Interviewer: The target is a Prevotellaceae protein containing a secretion system C-terminal sorting domain, and this sequence may be just one domain of it: MRMPSATQVAADYEDRVVTVGISRYTGNVQVYVYDANGIVVGYTVSSISGSGTVTLDTSNLPQGDYTLCIILDNATYSGEFLI

The starting binder is a 126-residue nanobody, numbered sequentially along its chain: EVQLLESGGGLVQAGDSLRLSCAASGRTSSINAMGWFRQAPGKEREFVAAIRLVRGSTYYADSVKGRFTISRDNAKNTVYLQMNSLKPEDTAIYYCAAYTNILEDGLDDEEGYDYWGQGTQVTVSS

The two are predicted to dock like this:
């Protein structure tokens, strides 16, 4: 029997919004968006109890390459996306 | 919603080359990677290759390394699979798939892909 026993984190970009989905996690979540020069251009912090989502509006960001970084109490996740 | 259209399949002889194309349409800005999977008759679908669209990082199944090359043309929302030195065991339906997760993991896992094409047949005769 396979069980999801670990924190699950996923993120997508759609309609000018980055959405981070988190499950099997309780704690703080920090979300950063960096531009191609490494400058923070988006940031939010939230608390998750069990599961939840965190969103960042990107409507004011120009077209280009970006890095998403998600910081949990015990782990960090990252990836690149285009706007 | 994203739609994927594969093309370029066909019947070739062992040792030949083919290039597959997969054109994405619709909400293509949500796509962060694209990949190819294949399914031979009587077998489970298996990973072939994937490419991340931002950095162009490529990933290959061991069975195709050195023979297949995945590439992208972001302006056309298209990825290509160049298949060289084809073998009869490469015979399969080849599927294009799109991956919308920003996070970098699991590109060889078909369950992580959100959109799939209808597939294109590649047949390699000896």
């Amino acid at each position: 029997m396979r069980m999801p026993s670990a924190t699950q984190v996923a993120a997508d970009y759609e309609d000018r919004v980055v959405t981070v989905g988190i499950s099997r996690y309780t704690g703080n979540v920090q979300v950063y968006v960096y531009d191609a020069n490494g400058i923070v251009v988006g940031y939010t912090v939230s608390s998750i109890s069990g599961s939840g989502t965190v969103t960042l509006d990107t409507s004011n960001l120009p077209q280009g390459d970006y890095t998403l970084c998600i910081i949990l109490d015990n782990a960090t996740y990252s990836g690149e996306f285009l706007i | 919603e994203v739609q994927l259209l594969e093309s370029g399949g066909g019947l070739v002889q062992a040792g030949d080359s083919l290039r597959l194309s997969c054109a994405a349409s619709g909400r293509t800005s949500s796509i962060n990677a694209m990949g190819w999977f294949r399914q031979a008759p009587g077998k489970e679908r298996e990973f072939v290759a994937a490419i991340r669209l931002v950095r162009g990082s490529t990933y290959y199944a061991d069975s195709v390394k050195g023979r297949f090359t995945i590439s992208r043309d972001n302006a056309k929302n298209t990825v290509y699979l160049q298949m060289n030195s084809l073998k009869p065991e490469d015979t399969a339906i080849y599927y294009c798939a799109a991956y919308t997760n920003i996070l970098e993991d699991g590109l060889d896992d078909e369950e992580g892909y959100d959109y799939w094409g209808q597939g294109t047949q590649v047949t390699v005769s000896s």

Where do they meet?

Designer: Mostly on the target's strands. The binder's CDR3 lies against target V9 to Y13 and Y77 to F81, with I102 and L103 supplying hydrophobic packing. In CDR2, V54 and R55 meet a patch around target D65 and E80, while R27 in CDR1 forms a salt bridge with target E14. Every structure and binding effect discussed here is computed, not measured.

Interviewer: In the first round, does S30→R/T100→F make a better or a worse predicted binder?

Designer: A better one, so it becomes the parent sequence, the best design so far and the basis for further edits. In CDR1, S30 only grazes target Y13, whereas arginine reaches target D12 and E14 and forms salt bridges with both. Position 100 in CDR3 stays at the fringe of the interface. The new charge pairing is the likelier cause, though the edits come together.

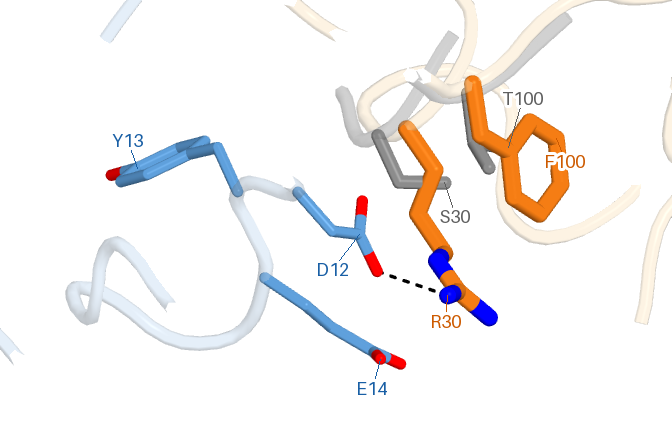
S30→R/T100→F near target D12, Y13 and E14, with old side chains gray, new ones orange and target residues blue. Here and below, any dashes link polar atoms that lie close in one sampled model; only those that persist from model to model count as bonds in the text.

Interviewer: Does R27→N/R30→Y/R55→Y do anything to predicted binding?

Designer: Yes, it weakens it greatly, and the parent stays. These arginines form salt bridges with target D12, E14 and E80, which neutral replacements cannot do. No reliable binding arrangement emerges, so I can't divide the blame among them.

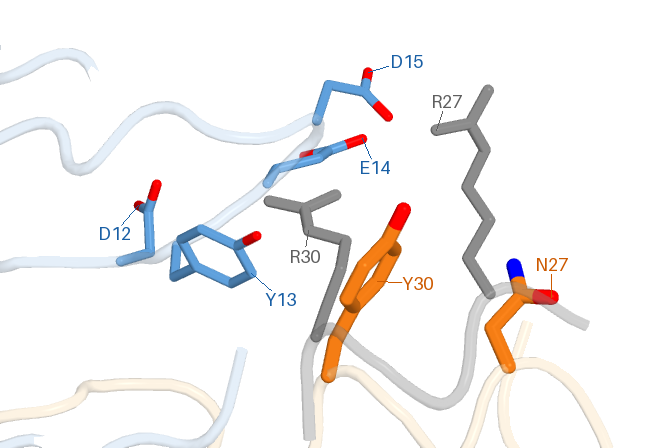
R30→Y and R27→N beside target D12, Y13, E14 and D15.

Interviewer: Does V54→E show enhanced predicted affinity over the parent?

Designer: No, diminished, so we drop it. Valine rests against target D65, E80, F81 and L82, and glutamate keeps only the last two. Its negative charge probably sits poorly beside the two acids.

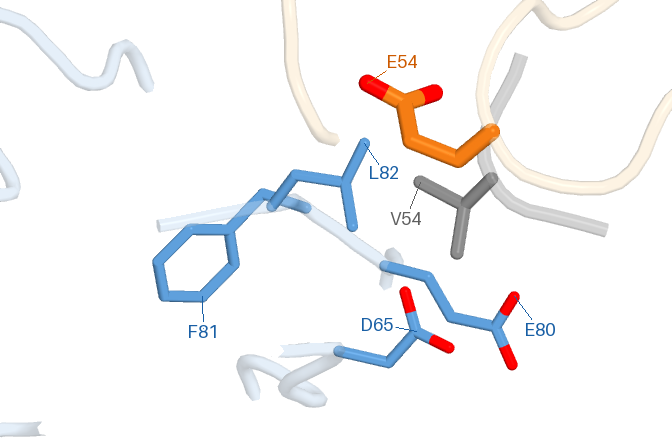
V54→E among target D65, E80, F81 and L82.

Interviewer: True or false: V54→S is expected to outperform the parent.

Designer: True, and it is the new parent. Serine gives up the packing against target L82 but hydrogen-bonds to target D65, still touching E80 and F81. Next door, the binder's R55 gains contact with target D65 and a hydrogen bond to T67. A small hydroxyl seems to suit this acidic patch, and may leave the arginine room to settle.

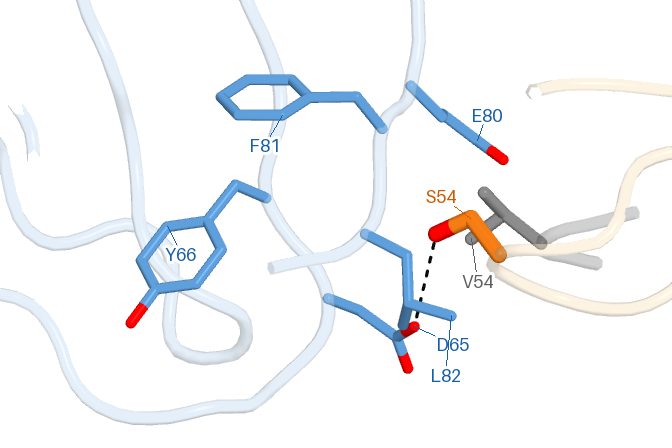
V54→S with target D65, Y66, E80, F81 and L82.

Interviewer: Is predicted binding lost with R30→S/N101→S?

Designer: Yes, it declines, and neither edit is kept. Position 30 trades its salt bridges for a hydrogen bond to the backbone of target Y13. In CDR3, S101 keeps asparagine's bond to the backbone of target A11 but loses contact with A10. Binder S54 and I102 pick up packing with target L82 and V18 respectively, apparently too little to compensate.

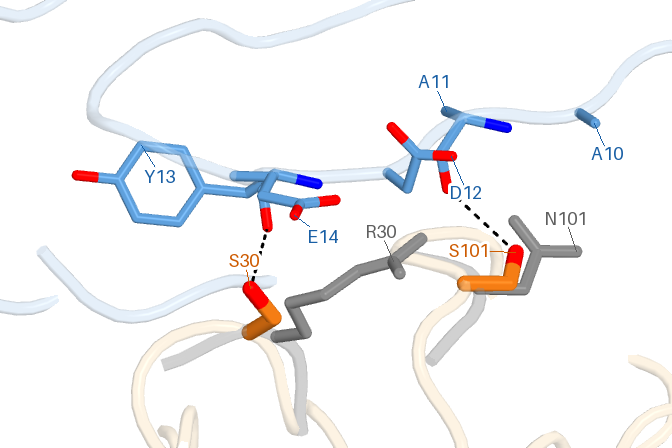
R30→S/N101→S along target A10 to E14.

Interviewer: Is S29→D/N101→E bad news for predicted binding?

Designer: No, good news: it rises, and both edits join the parent. S29 in CDR1 hardly reaches target Y13, while aspartate hydrogen-bonds to the backbone of target D15. E101 keeps the backbone bond to target A11 and packs against A11 as well as A10. Either could be responsible. Evidently an acidic target can accept added acids, perhaps because these ones bond to its backbone.

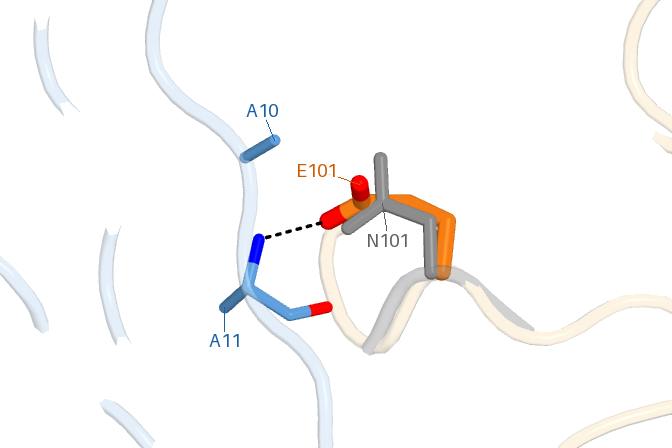
N101→E beside target A10 and A11.

Interviewer: Would R27→N/N32→F/S54→R give a better or a worse binder in the predictions?

Designer: A much worse one, so the parent stands. In the parent, R27 pairs with target E14 and D15, N32 in CDR1 leans on target F81, and S54 bonds to target D65 and the F81 backbone. The variant has no trustworthy placement. Lost charge pairing or crowding by the two larger side chains could each explain it.

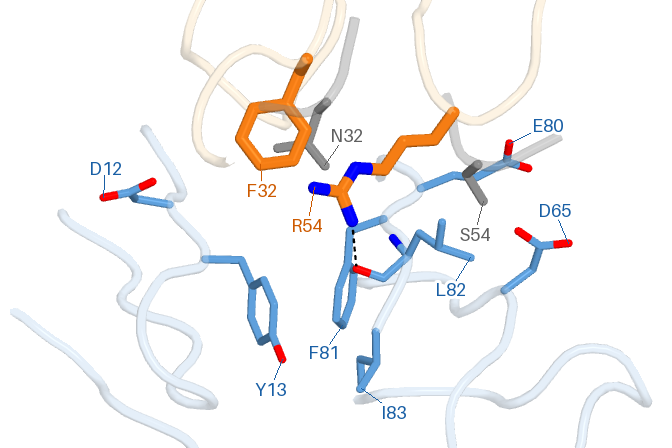
S54→R and N32→F with target Y13, D65, E80, F81 and L82.

Interviewer: Does R27→K/R52→K/E104→A change predicted binding at all?

Designer: Yes, it strengthens it, and all three carry forward. K27 retains the salt bridges to target E14 and D15, and position 52 in CDR2 only brushes target E80 either way. A104 in CDR3 loses the backbone hydrogen bond that E104 makes with target S78, while binder D29 gains packing against target Y13. These contacts don't clearly explain the gain. Removing a negative charge near an acidic target may help, but that edit isn't isolated.

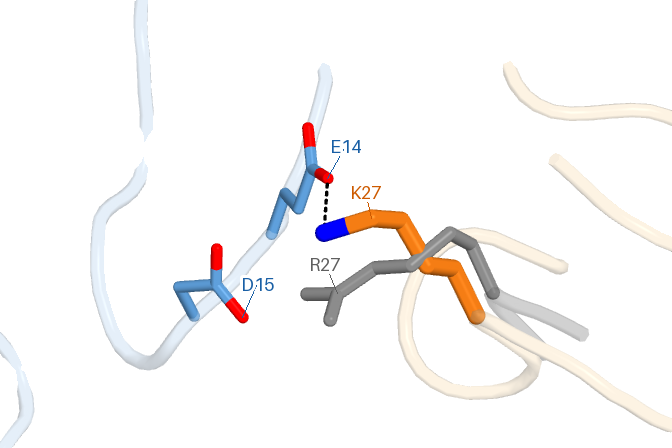
R27→K beside target E14 and D15.

Interviewer: Is the computed affinity enhanced by R30→I?

Designer: No, greatly diminished, and we keep arginine. Isoleucine offers no charge to target D12 and E14, and the binder no longer finds a convincing position. As a lone edit, this shows how much the model depends on residue 30.

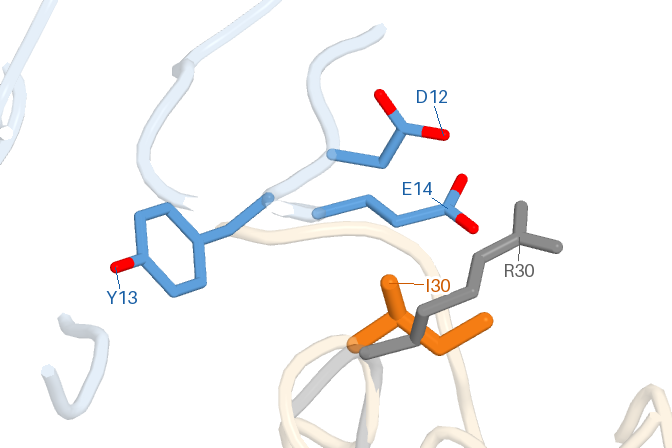
R30→I overlaid on the parent's pose, near target D12, Y13 and E14.

Interviewer: True or false: R30→S on its own would beat the parent in predicted binding.

Designer: False, it falls far short and is discarded. Serine again bonds to the backbone of target Y13 in place of the salt bridges, and the binder shifts. Its D29 loses hold of target Y13 and D15, and its R55 loses the bond to target T67. I infer that R30 helps set the position of the whole interface.

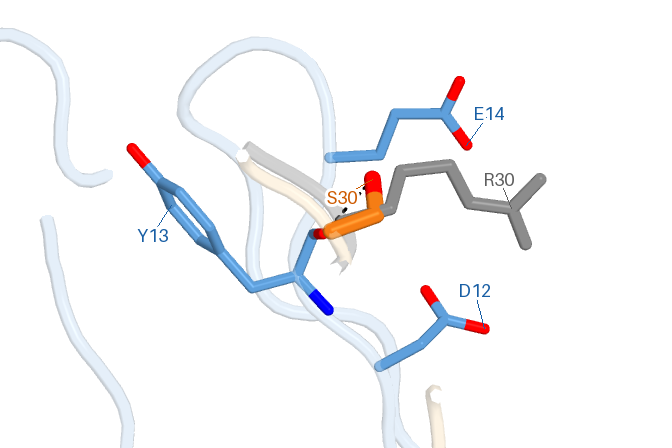
R30→S near target D12, Y13 and E14.

Interviewer: Do the predictions show binding lost with D29→I/R55→T?

Designer: Yes, it drops steeply, leaving the parent unchanged. Isoleucine cannot make aspartate's side-chain bond to the backbone of target D15. Threonine is short and neutral, whereas R55 spans target D65, Y66, T67 and E80 with packing, hydrogen bonds and a salt bridge. Without a dependable model of the complex, both remain suspects.

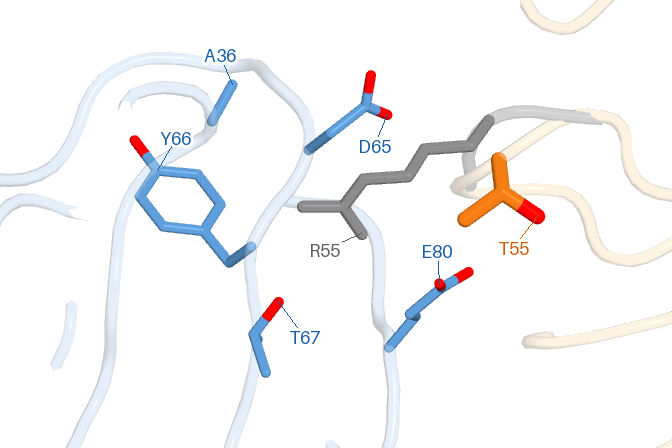
R55→T overlaid on the parent's pose, with target D65, Y66, T67 and E80.

Interviewer: Is D29→S/N32→H bad news for modelled binding?

Designer: Yes, it suffers, so we pass on it. Serine relieves the like-charge encounter with target D15, but loses the backbone bond there and most contact with target Y13. H32 packs against target Y13 and F81 but lacks asparagine's bond to the E80 backbone. Binder E101 also loses its packing on target A11. The hydrogen bonds seem worth more than the added ring contact.

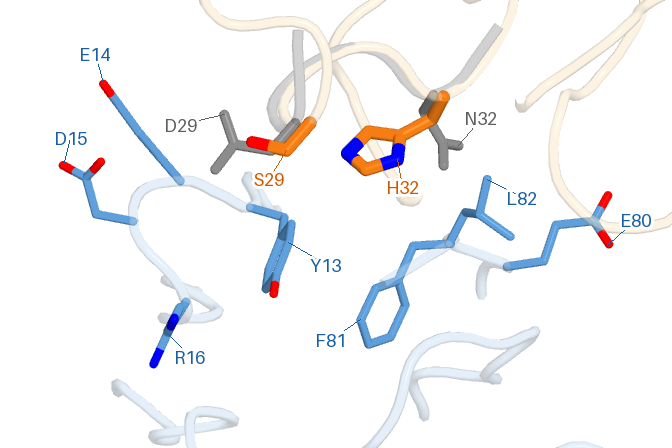
D29→S/N32→H with target Y13, D15, E80 and F81.

Interviewer: Does S54→R/R55→P/L103→E yield a better or a worse predicted binder?

Designer: A far worse one, and it is set aside. It replaces both CDR2 residues bonding around target D65 and puts a charge where leucine nestles among target V9, A11, I70 and Y77. Proline may also distort the loop. The predicted placement is too uncertain to tell these effects apart.

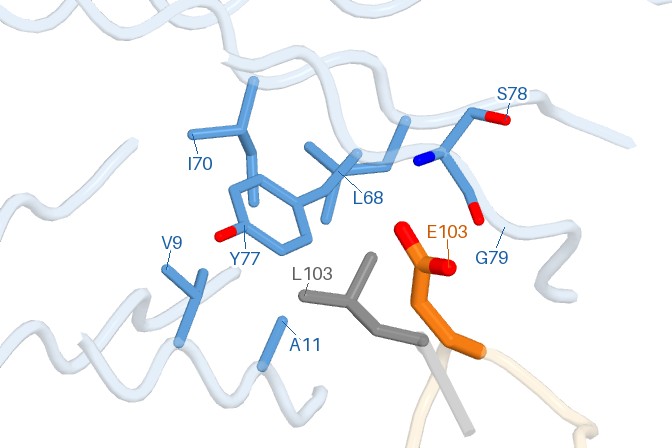
L103→E overlaid on the parent's pose, among target V9, A11, L68, I70 and Y77.

Interviewer: Does L53→Y/R55→Q have any expected effect on binding?

Designer: Yes, it weakens it, so the parent remains. Position 53 in CDR2 only skims target L82 with either residue. Q55 still touches target E80 and makes a backbone hydrogen bond with D65, but the salt bridge and the bonds to target Y66 and T67 disappear. Polarity alone probably can't replace arginine's charge and reach.

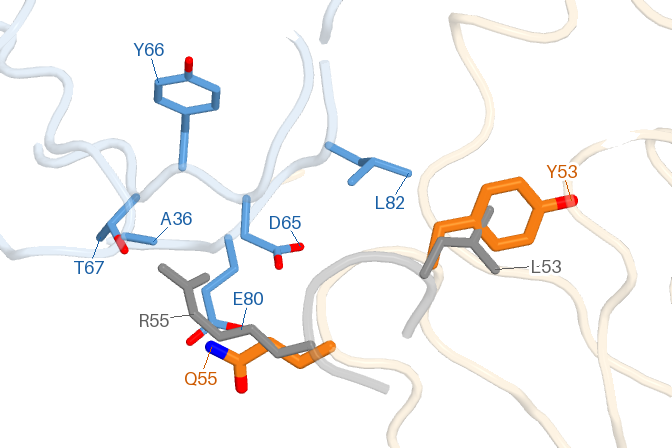
L53→Y/R55→Q with target D65, Y66, T67, E80 and L82.

Interviewer: Does K27→R/L103→Y enhance predicted affinity?

Designer: No, it is sharply diminished, and both edits are dropped. R27 keeps the salt bridge to target E14, though not D15. Leucine packs against target V9, A10, A11, I70, Y77 and S78, whereas tyrosine makes only glancing contacts there. Binder N32 also leaves target F81. Since earlier parents carry R27, I suspect mainly that tyrosine is too bulky for leucine's niche.

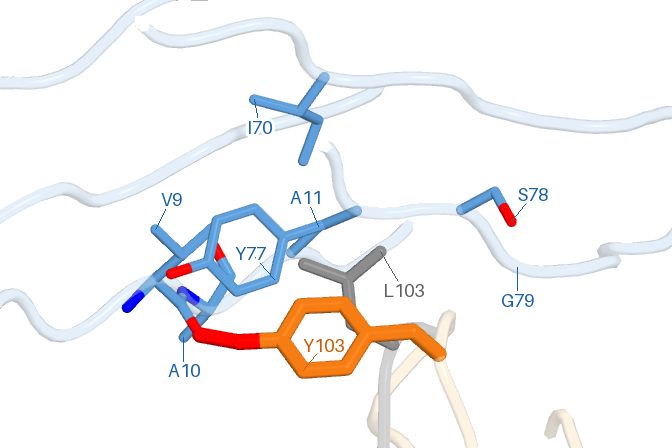
L103→Y with target V9, A10, A11, I70, Y77 and S78.

Interviewer: True or false: R30→V/S54→K/R55→I would outperform the parent in the model.

Designer: False, it underperforms badly, and we keep the parent. Hydrophobic residues replace the arginines serving target D12, E14 and E80, and lysine replaces the hydroxyl beside target D65. No credible bound arrangement results, so a new positive charge at 54 doesn't appear to make up for those removed.

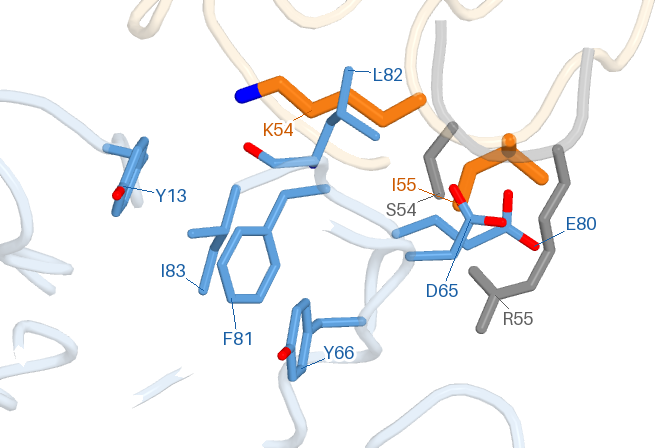
S54→K and R55→I overlaid on the parent's pose, with target D65, Y66, E80 and F81.

Interviewer: Is binding predicted to be lost with R55→E?

Designer: Yes, it declines heavily, and arginine stays. Glutamate still touches target E80, but now places a negative charge near both E80 and D65. Arginine's salt bridge and hydrogen bonds vanish, and binder S54 loses its bond to target D65. Repulsion replacing attraction is the natural reading.

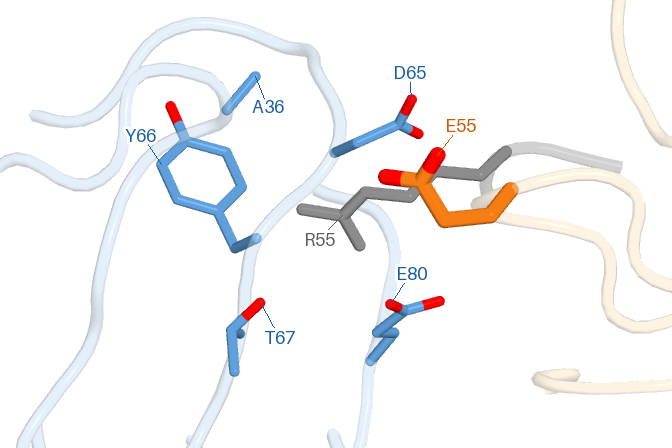
R55→E with target D65, Y66, T67 and E80.

Interviewer: Which design comes out best overall?

Designer: The parent from round eight, carrying R27→K/S29→D/S30→R/R52→K/V54→S/T100→F/N101→E/E104→A. It is predicted to bind far better than the start, with a confidently modelled interface.

Its sequence is: EVQLLESGGGLVQAGDSLRLSCAASGKTDRINAMGWFRQAPGKEREFVAAIKLSRGSTYYADSVKGRFTISRDNAKNTVYLQMNSLKPEDTAIYYCAAYFEILADGLDDEEGYDYWGQGTQVTVSS

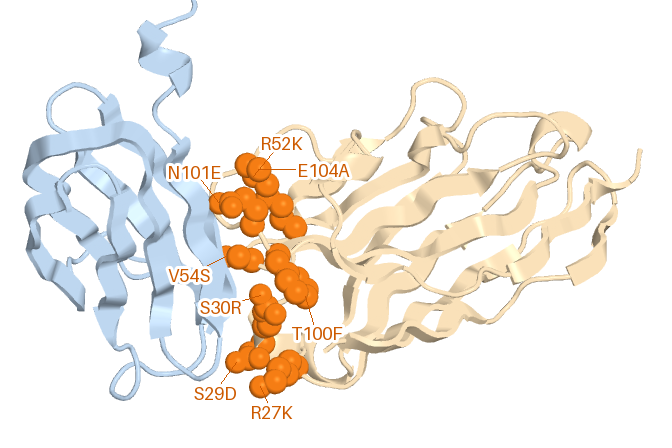
The whole final complex, with the target pale blue, the binder pale orange and side chains that differ from the start as orange spheres.

Interviewer: What does this target want from a binder?

Designer: The predictions favor positive charges at two acidic patches, with hydrophobic packing along the strands. Binder R30 pairs with target D12 and E14, and R55 with target E80 and its neighbors. Single edits support both arginines. K27 adds salt bridges to target E14 and D15, and a small serine at 54 bonds to target D65.

In CDR3, I102 joins the backbone of target A11 and packs against L68 and F81, though no edit tests it, while L103 fills the niche by target V9, I70 and Y77. Binder D29, N32 and E101 bond to the target's backbone, but the evidence for them comes from combined edits.

The predictions argue against removing either key arginine or putting glutamate at 54 or 55. Less certainly, they also disfavor long side chains at 54 and bulky or charged replacements for L103.